# Side-chain substitutions at the interface of a nanobody and a KipI family protein

The surface covered by this nanobody centres on an acidic helix with exposed nonpolar side chains, flanked by part of a second helix and the start of the chain. It belongs to the target, a KipI family sensor histidine kinase inhibitor from Cocleimonas. All structures, and all judgements of whether a change helps binding, are computed rather than measured.

Target sequence: MKVVSVSENTVVVLFEQKISQQVAAQVLKLKQLIDAELADYVIDIVPSYASIHLSFNLRKINHQGFVDKLETITDIVLNAAEDDTHDGQQKLIEIPVYYGEEVGLDLHEMTESTGLSIEQIIQMHHQKTYRVFALGFSPGFAFLGSVDQPIAVPRKETPRLSVPKGSLGIAGEQTAIYPFDSPGGWNIIGRTPMNLVDYNQHPPCEFEVGDSIKFNPISKQAYLDLGGEF

Starting nanobody: QVQLVESGGGLVQAGGSLRLSCAASGSSLIFKNMGWYRQAPGKQRDFLAVINSSGWAVYADSVKGRFTISRDNAKNTAYLQMNSLKVEDTAVYYCAAKLRSLILFQYWGQGTQVTVSS

Structure prediction before any mutation:
């Protein structure tokens, strides 16, 4: 874990740049401590997969003063004993996915890069139970891991301008569902007809760090019957 | 050779108070951070409090309002004032310290027993 100065009022905390439950727990714990102890100084806090981007109020604290406080609370995260009680409260979420070529936009390209058939790619993806390692900036975007190495293809060099809501993607050892239409560079292998976000409830999404996710393949007809679109 | 030695542990009735001290020897440098941890039998080590060289401190929720960490940079010593003690506070209490940023705590004391009786 490393604190990097970006500008006079901006720092980034960089964690180990790998998919792990330990990194995800560290990101969450540090964010909680910043919210609890540094809120009076912080303008904006943006957690990501393995980083936290922070901007702070120079009228209240100078750069070195903020870094000194931040590094005090990073020691709490770094010296923490592993906490197994979090695993005892996790839940299993099952998500229906249609892996048809109409929605699995990158399935053919992945056969070339992996040497696997479409059927093999789909089987390897859905046979595994995944864990939520981190939550994204968008509500309902949960980073899941770990994707098996044979299908763990890197992000696309040129992202799509529009990835449809519900699209299921792979990027390296990560998998996730796009909760809304958005630009994105993940390799798209399927789509869920489920709405992952409901702003009429609190929280608007039920994903939590440590939850288990199982993808259940469904037929084209079942996808359409559940309200899926092409 | 840097050594941390905890003192001030012992037996106390619930609702009572204790003050722990952590004296450092073998270093003329002021530690960047000093902290207190505890471990009960069969449990993982718990974070209690940490304090930086400017005196800014952070506490675990379980002890906030009851425990106060402080330090004397001239003596290279940290203190833990523990008030309103509960039976659940029974543990071995460890002092920890580090000299440099972005390194885990480099030095740990041997611990001092605190026992809270009902």
């Amino acid at each position: 874990m490393k604190v990097v100065s970006v500008s006079e009022n901006t720092v980034v905390v960089l964690f180990e740049q790998k998919i792990s439950q330990q990194v995800a727990a560290q990101v969450l714990k540090l964010k909680q401590l910043i919210d609890a102890e540094l809120a009076d100084y912080v303008i904006d806090i943006v957690p990501s997969y393995a980083s936290i981007h922070l901007s702070f109020n120079l009228r209240k604290i100078n750069h070195q003063g903020f870094v000194d406080k931040l590094e005090t609370i990073t020691d709490i995260v770094l010296n923490a004993a592993e906490d197994d009680t979090h695993d005892g409260q996790q839940k299993l979420i099952e998500i229906p996915v249609y892996y048809g070529e109409e929605v699995g936009l990158d399935l053919h390209e992945m056969t070339e890069s992996t040497g696997l058939s479409i059927e093999q790619i789909i089987q390897m993806h859905h046979q595994k139970t995944y864990r939520v390692f981190a939550l994204g900036f968008s509500p309902g975007f949960a980073f899941l891991g770990s994707v098996d190495q044979p299908i763990a293809v890197p992000r696309k060099e040129t992202p799509r301008l529009s990835v449809p809501k519900g699209s299921l993607g792979i990027a390296g050892e990560q998998t996730a569902i796009y909760p809304f239409d958005s630009p994105g560079g993940w390799n798209i292998i399927g789509r869920t007809p489920m709405n992952l976000v409901d702003y009429n409830q609190h929280p608007p999404c039920e994903f939590e760090v440590g939850d288990s996710i199982k993808f259940n393949p469904i037929s084209k007809q079942a996808y359409l019957d559940l309200g899926g679109e092409f | 050779q840097v050594q941390l030695v905890e003192s001030g542990g012992g037996l106390v009735q619930a609702g009572g108070s204790l003050r722990l001290s952590c004296a450092a020897s073998g270093s003329s440098l002021i530690f960047k951070n000093m902290g207190w941890y505890r471990q009960a039998p069969g449990k993982q080590r718990d974070f209690l409090a940490v304090i930086n060289s400017s005196g800014w401190a952070v506490y675990a929720d379980s002890v906030k309002g009851r425990f106060t960490i402080s330090r004397d940079n001239a003596k290279n010593t940290a203190y833990l004032q523990m008030n309103s003690l509960k039976v659940e506070d029974t543990a071995v209490y460890y002092c920890a310290a580090k000299l440099r940023s972005l390194i885990l705590f480099q030095y740990w004391g041997q611990g001092t027993q605190v026992t809270v009786s009902s």

Numbering runs sequentially along each chain and follows no antibody scheme. Residues belong to the binder unless identified as the target's. Initially, CDR2 covers target T72 and I76, while CDR1 and CDR3 meet at target D75.

## 1. N33S/I103R

Under the N33S/I103R mutant, interaction with the target is predicted to be strongly favoured, and both substitutions are kept. In CDR1, serine preserves the asparagine's hydrogen bond to target D75, while CDR3 position 103 only grazes the surface before and after. A more compact donor may fit better, and arginine may complement the acidic helix, but their contributions cannot be separated.

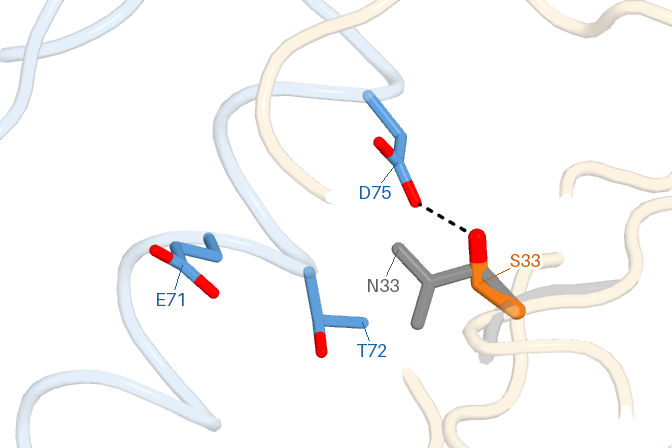
N33S, with the old side chain in gray, the new in orange, and target E71, T72 and D75 in blue. Each close-up shows one of several predicted models, with close polar atoms joined by dashes; the text counts only contacts that most of the models share.

## 2. S28T/R100E

Where S28T/R100E is made, predicted affinity climbs, and the pair is carried forward. Neither position, in CDR1 and CDR3 respectively, makes lasting contact with the target in either form, so the contacts do not explain the gain.

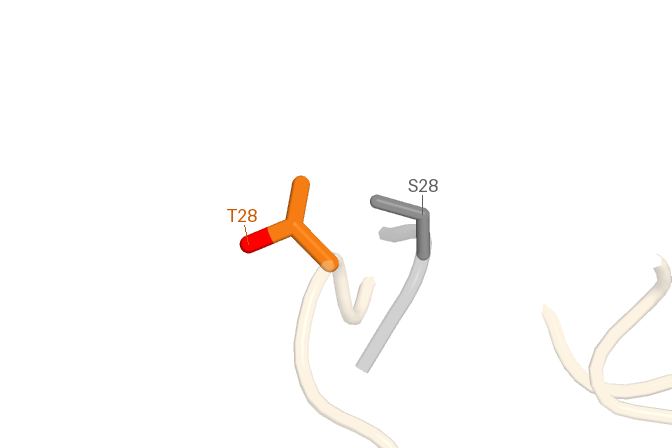
S28T, with no target residue near enough to draw.

## 3. V50Y/L102P

Once V50Y/L102P is in the sequence, affinity is expected to be far lower, and the mutant is discarded. Beforehand, V50 in CDR2 rests against target T72 and I76, and L102 in CDR3 against target K2, V3, E71 and T74. The mutant cannot be placed reliably, so crowding by tyrosine and loop distortion by proline remain conjectures.

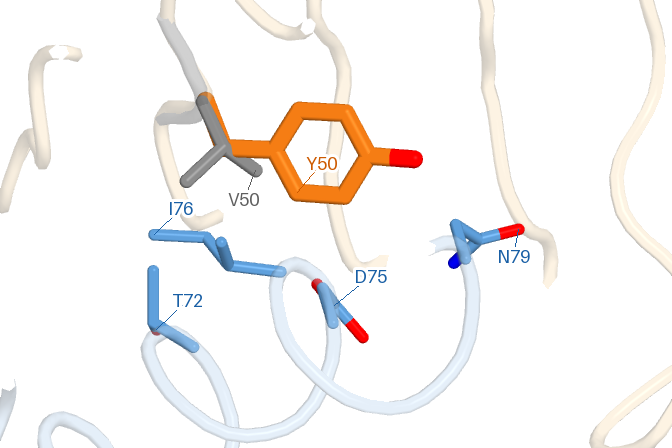
V50Y laid onto the earlier design's pose, with target T72, D75, I76 and N79.

## 4. S33I/L102V

Under S33I/L102V, the modelled interface becomes much weaker than in the best design so far. Isoleucine touches target T72 and D75 but cannot supply serine's hydrogen bond, and the shorter valine leaves the patch that leucine covered. F105 also loses its backbone hydrogen bond to target N79. Any of these losses could contribute.

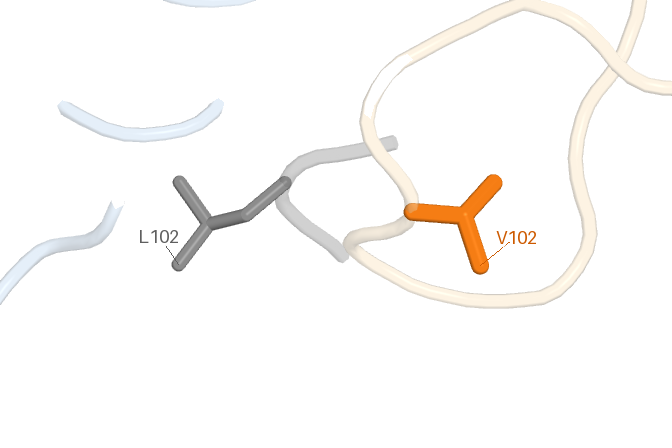
L102V, with the old binder laid onto the new pose and no target residue near enough to draw.

## 5. S33K/F105R

Under the S33K/F105R mutant, binding is predicted to be strongly disfavoured. Lysine forms a salt bridge with target D75, but arginine in CDR3 gives up the phenylalanine's contacts with target D75 and N79, and the pose shifts. The added charge pair apparently cannot offset this disruption.

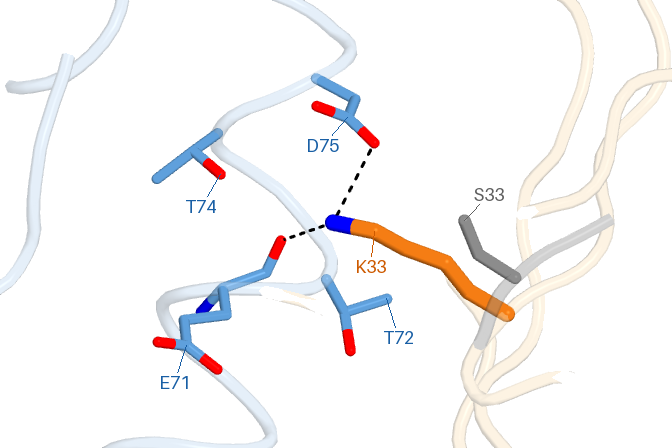
S33K, with target E71, T72, T74 and D75.

## 6. L99Y/R103S

Where L99Y/R103S is made in CDR3, computed affinity rises, giving a new best design so far. Position 99 still has no persistent target contact, and position 103 remains marginal. K32 gains a salt bridge with target E71, so the benefit may be indirect.

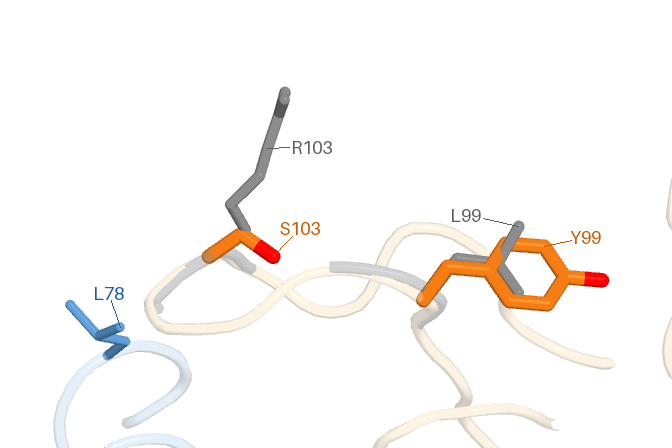
R103S and L99Y, with target L78.

## 7. Y59I/L102I

Once Y59I/L102I is in the sequence, predicted affinity is essentially unchanged, and the pair is not adopted. CDR2 position 59 loses only a glancing contact with target E37. I102 keeps target E71 and T74 while exchanging target K2 and V3 for M1, suggesting that an aliphatic side chain of leucine's size suffices.

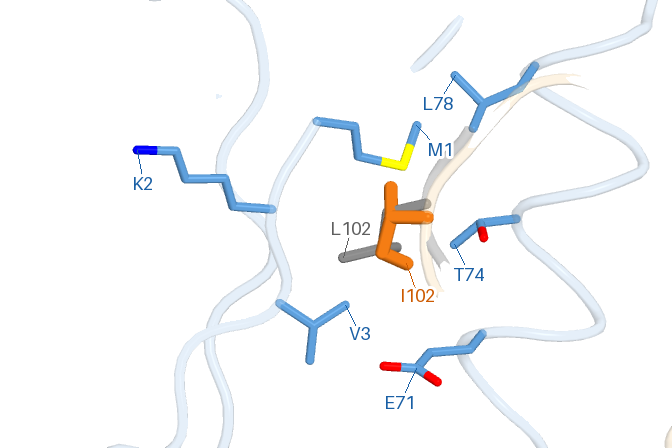
L102I, with target M1, K2, V3, E71, T74 and L78.

## 8. N52T/L104N

Under N52T/L104N, the interface is predicted to become much weaker. In CDR2, threonine still touches target T72 but lacks the asparagine's hydrogen bond, and in CDR3, N104 largely withdraws from target L78 and N79. The bond between S33 and target D75 also disappears, so the penalty may reflect lost polar anchoring.

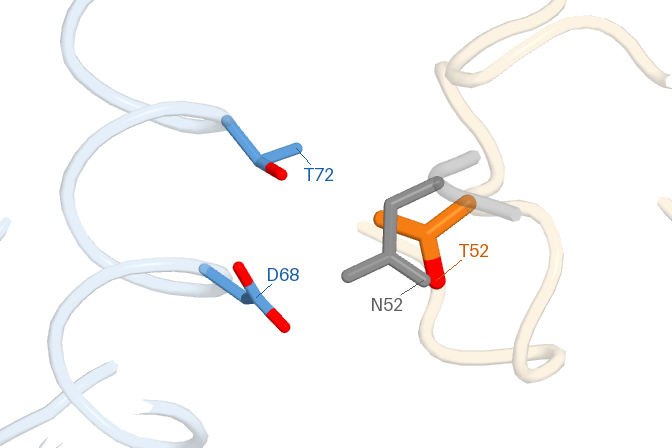
N52T, with target D68 and T72.

## 9. L29E/K98R/S103R/L104P

Under the L29E/K98R/S103R/L104P mutant, interaction is computed to be favoured, and all four substitutions are kept. In CDR3, R98 retains the lysine's salt bridge with target D75 and also lies against that residue. P104 has looser contact than leucine with target L78 and N79, R103 stays peripheral, and CDR1 position 29 stays off the target. Framework Y37 gains contact with target N79, but no single substitution can be credited.

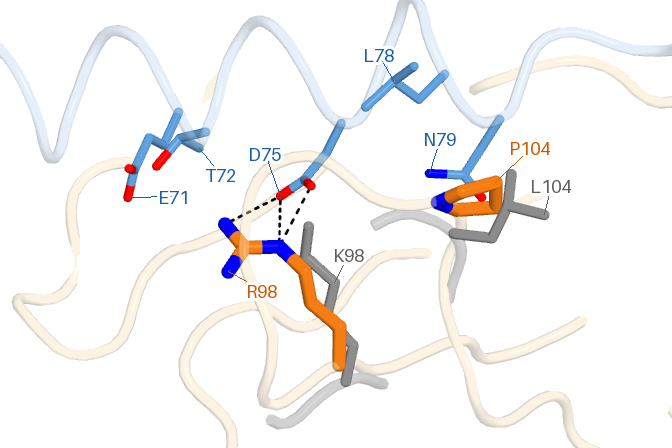
K98R and L104P, with target E71, T72, D75, L78 and N79.

## 10. W56I/Y59R

Where W56I/Y59R is made in CDR2, predicted affinity falls. Tryptophan spans both helices, touching target E37, L38, K69, T72 and I73, whereas isoleucine reaches only target D68, K69 and T72. Since Y59 merely brushes target E37, loss of the broad indole ring is the likelier cause.

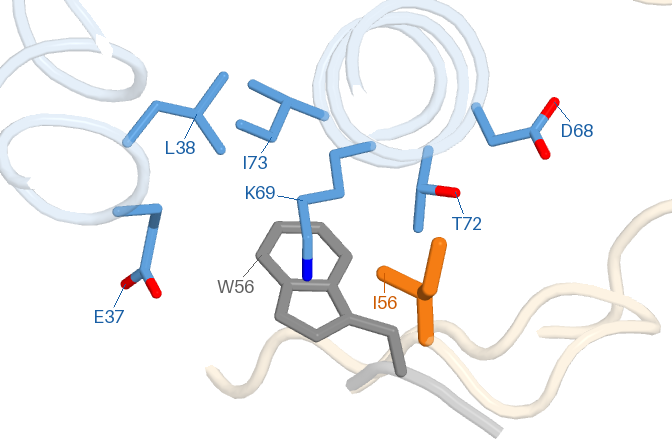
W56I, with target E37, L38, D68, K69, T72 and I73.

## 11. S101Y/L102W

Once S101Y/L102W is in CDR3, affinity is expected to be lower. Tyrosine stays against target E71 but forfeits serine's hydrogen bond. Tryptophan reaches target V67 and L70 while leaving target K2. The extra bulk may fit poorly, or fail to repay the lost bond.

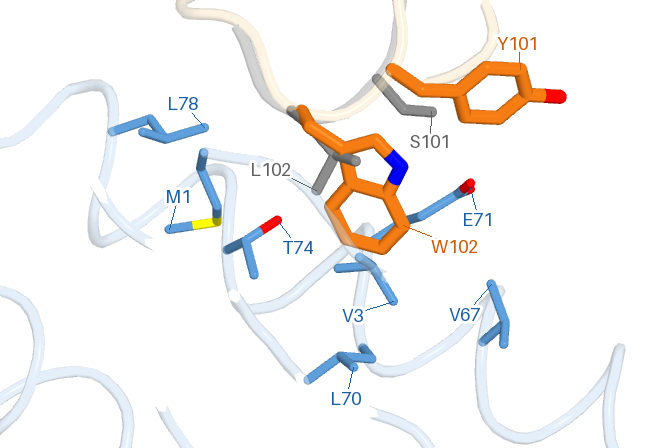
L102W and S101Y, with target M1, V3, V67, L70, E71, T74 and L78.

## 12. E29L/R98S

Under E29L/R98S, the modelled interface becomes neither clearly stronger nor weaker, and the best design so far stands. Position 29 remains uninvolved, serine abandons the salt bridge with target D75, and S101 loses its hydrogen bond to target E71. A salt bridge regained between K32 and target E71 may compensate, and R98 appears dispensable in this context.

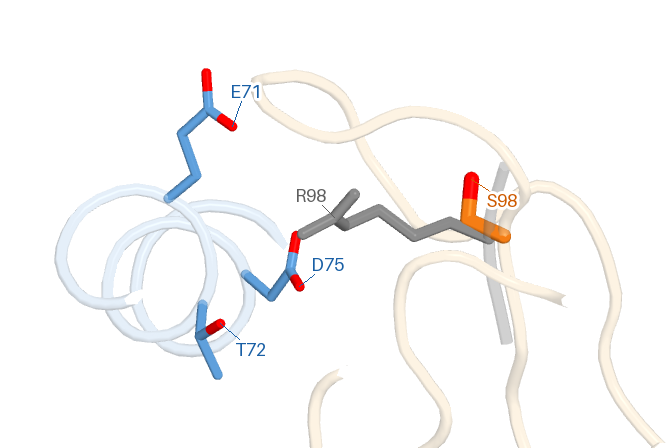
R98S, with target E71, T72 and D75.

## 13. V58G/R103S

Under the V58G/R103S mutant, binding is predicted to be heavily disfavoured. Glycine removes the CDR2 side chain that rests on target E37 and I76, the pose shifts, and S33 loses its bond to target D75. Position 103 gives up only faint contacts, and serine was tolerated there in mutant 6, which points to V58G as the probable cause.

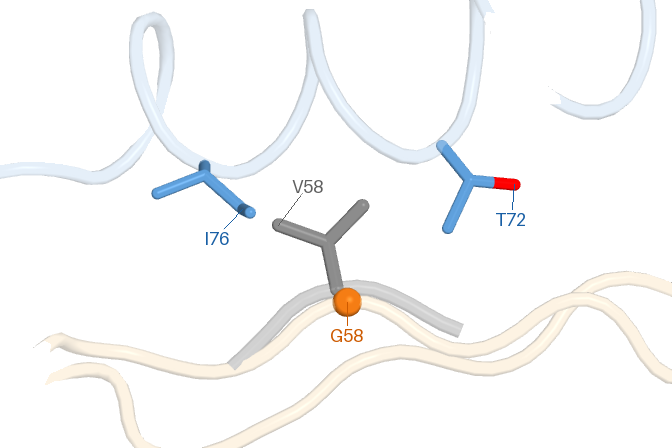
V58G, with the old binder laid onto the new pose, beside target T72 and I76.

## 14. R98L/R103L

Where R98L/R103L is made, computed affinity drops. L98 cannot form the salt bridge with target D75, position 103 remains marginal, and framework Y37 and R45 lose their contacts with target N79. Replacing two positive side chains with nonpolar ones plausibly suits this acidic surface poorly.

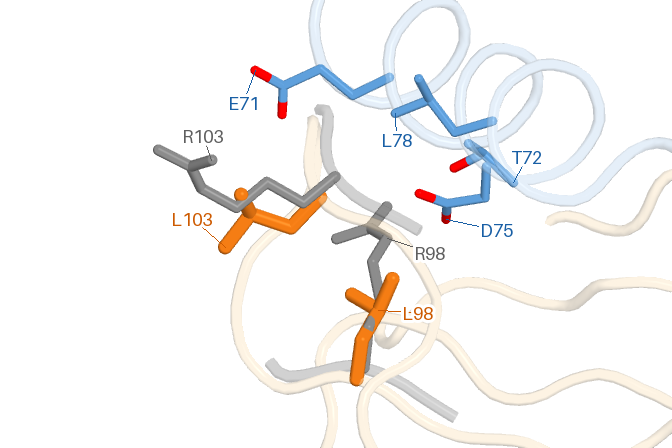
R98L and R103L, with target E71, T72, D75 and L78.

## 15. N52R/R98K

Once N52R/R98K is in the sequence, predicted affinity is far lower. R52 forms salt bridges with target D68, E71 and D75 but loses the hydrogen bond to target T72, and framework contacts with target N79 and A81 are lost. K98 keeps its salt bridge with target D75 and served in earlier designs, so the bulky R52 is the likelier source of the penalty.

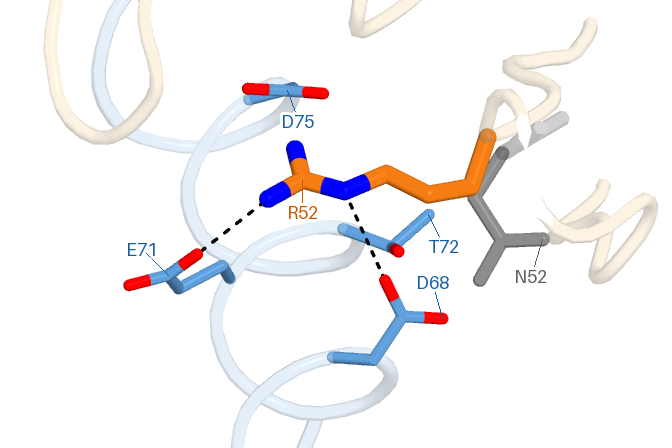
N52R, with target D68, E71, T72 and D75.

## What the predictions favour

The best design overall is mutant 9, which carries S28T/L29E/N33S/K98R/L99Y/R100E/I103R/L104P relative to the start. It is predicted to bind far better than the starting nanobody, through a confidently modelled interface.

Final sequence: QVQLVESGGGLVQAGGSLRLSCAASGSTEIFKSMGWYRQAPGKQRDFLAVINSSGWAVYADSVKGRFTISRDNAKNTAYLQMNSLKVEDTAVYYCAARYESLRPFQYWGQGTQVTVSS

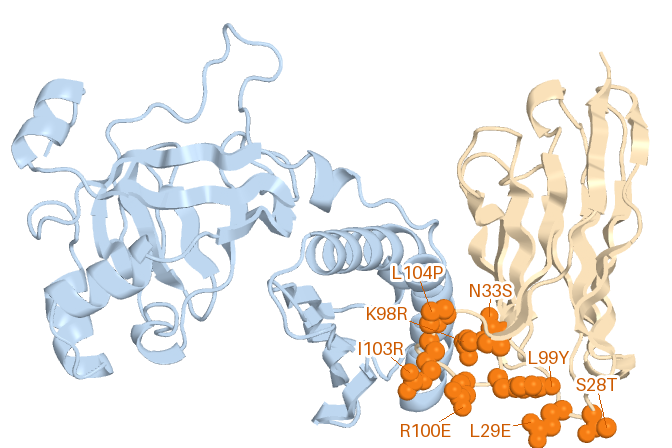
The final complex, with the target in pale blue, the binder in pale orange, and side chains that differ from the start as orange spheres.

Because every mutant combines substitutions, preferences at single positions are inferences. Along the acidic helix, the predictions favour compact hydrogen-bonding side chains: S33 for target D75, N52 for target T72, and S101 for target E71. Around these they favour nonpolar cover, with the broad W56 across both helices, V50 and V58 against target I76, leucine or isoleucine at 102 near the target's N-terminus, and the aromatic F105 beside target D75 and N79. Arginine at 98 suits target D75, although its salt bridge does not appear essential.

The changes to avoid are those that enlarge the compact polar residues, remove their hydrogen bonds, or markedly alter the size or character of the nonpolar ones. Although the surface is acidic, mutants that gain salt bridges through long basic side chains at 33 or 52 are predicted to bind much more weakly, suggesting that complementary charge cannot substitute for fit.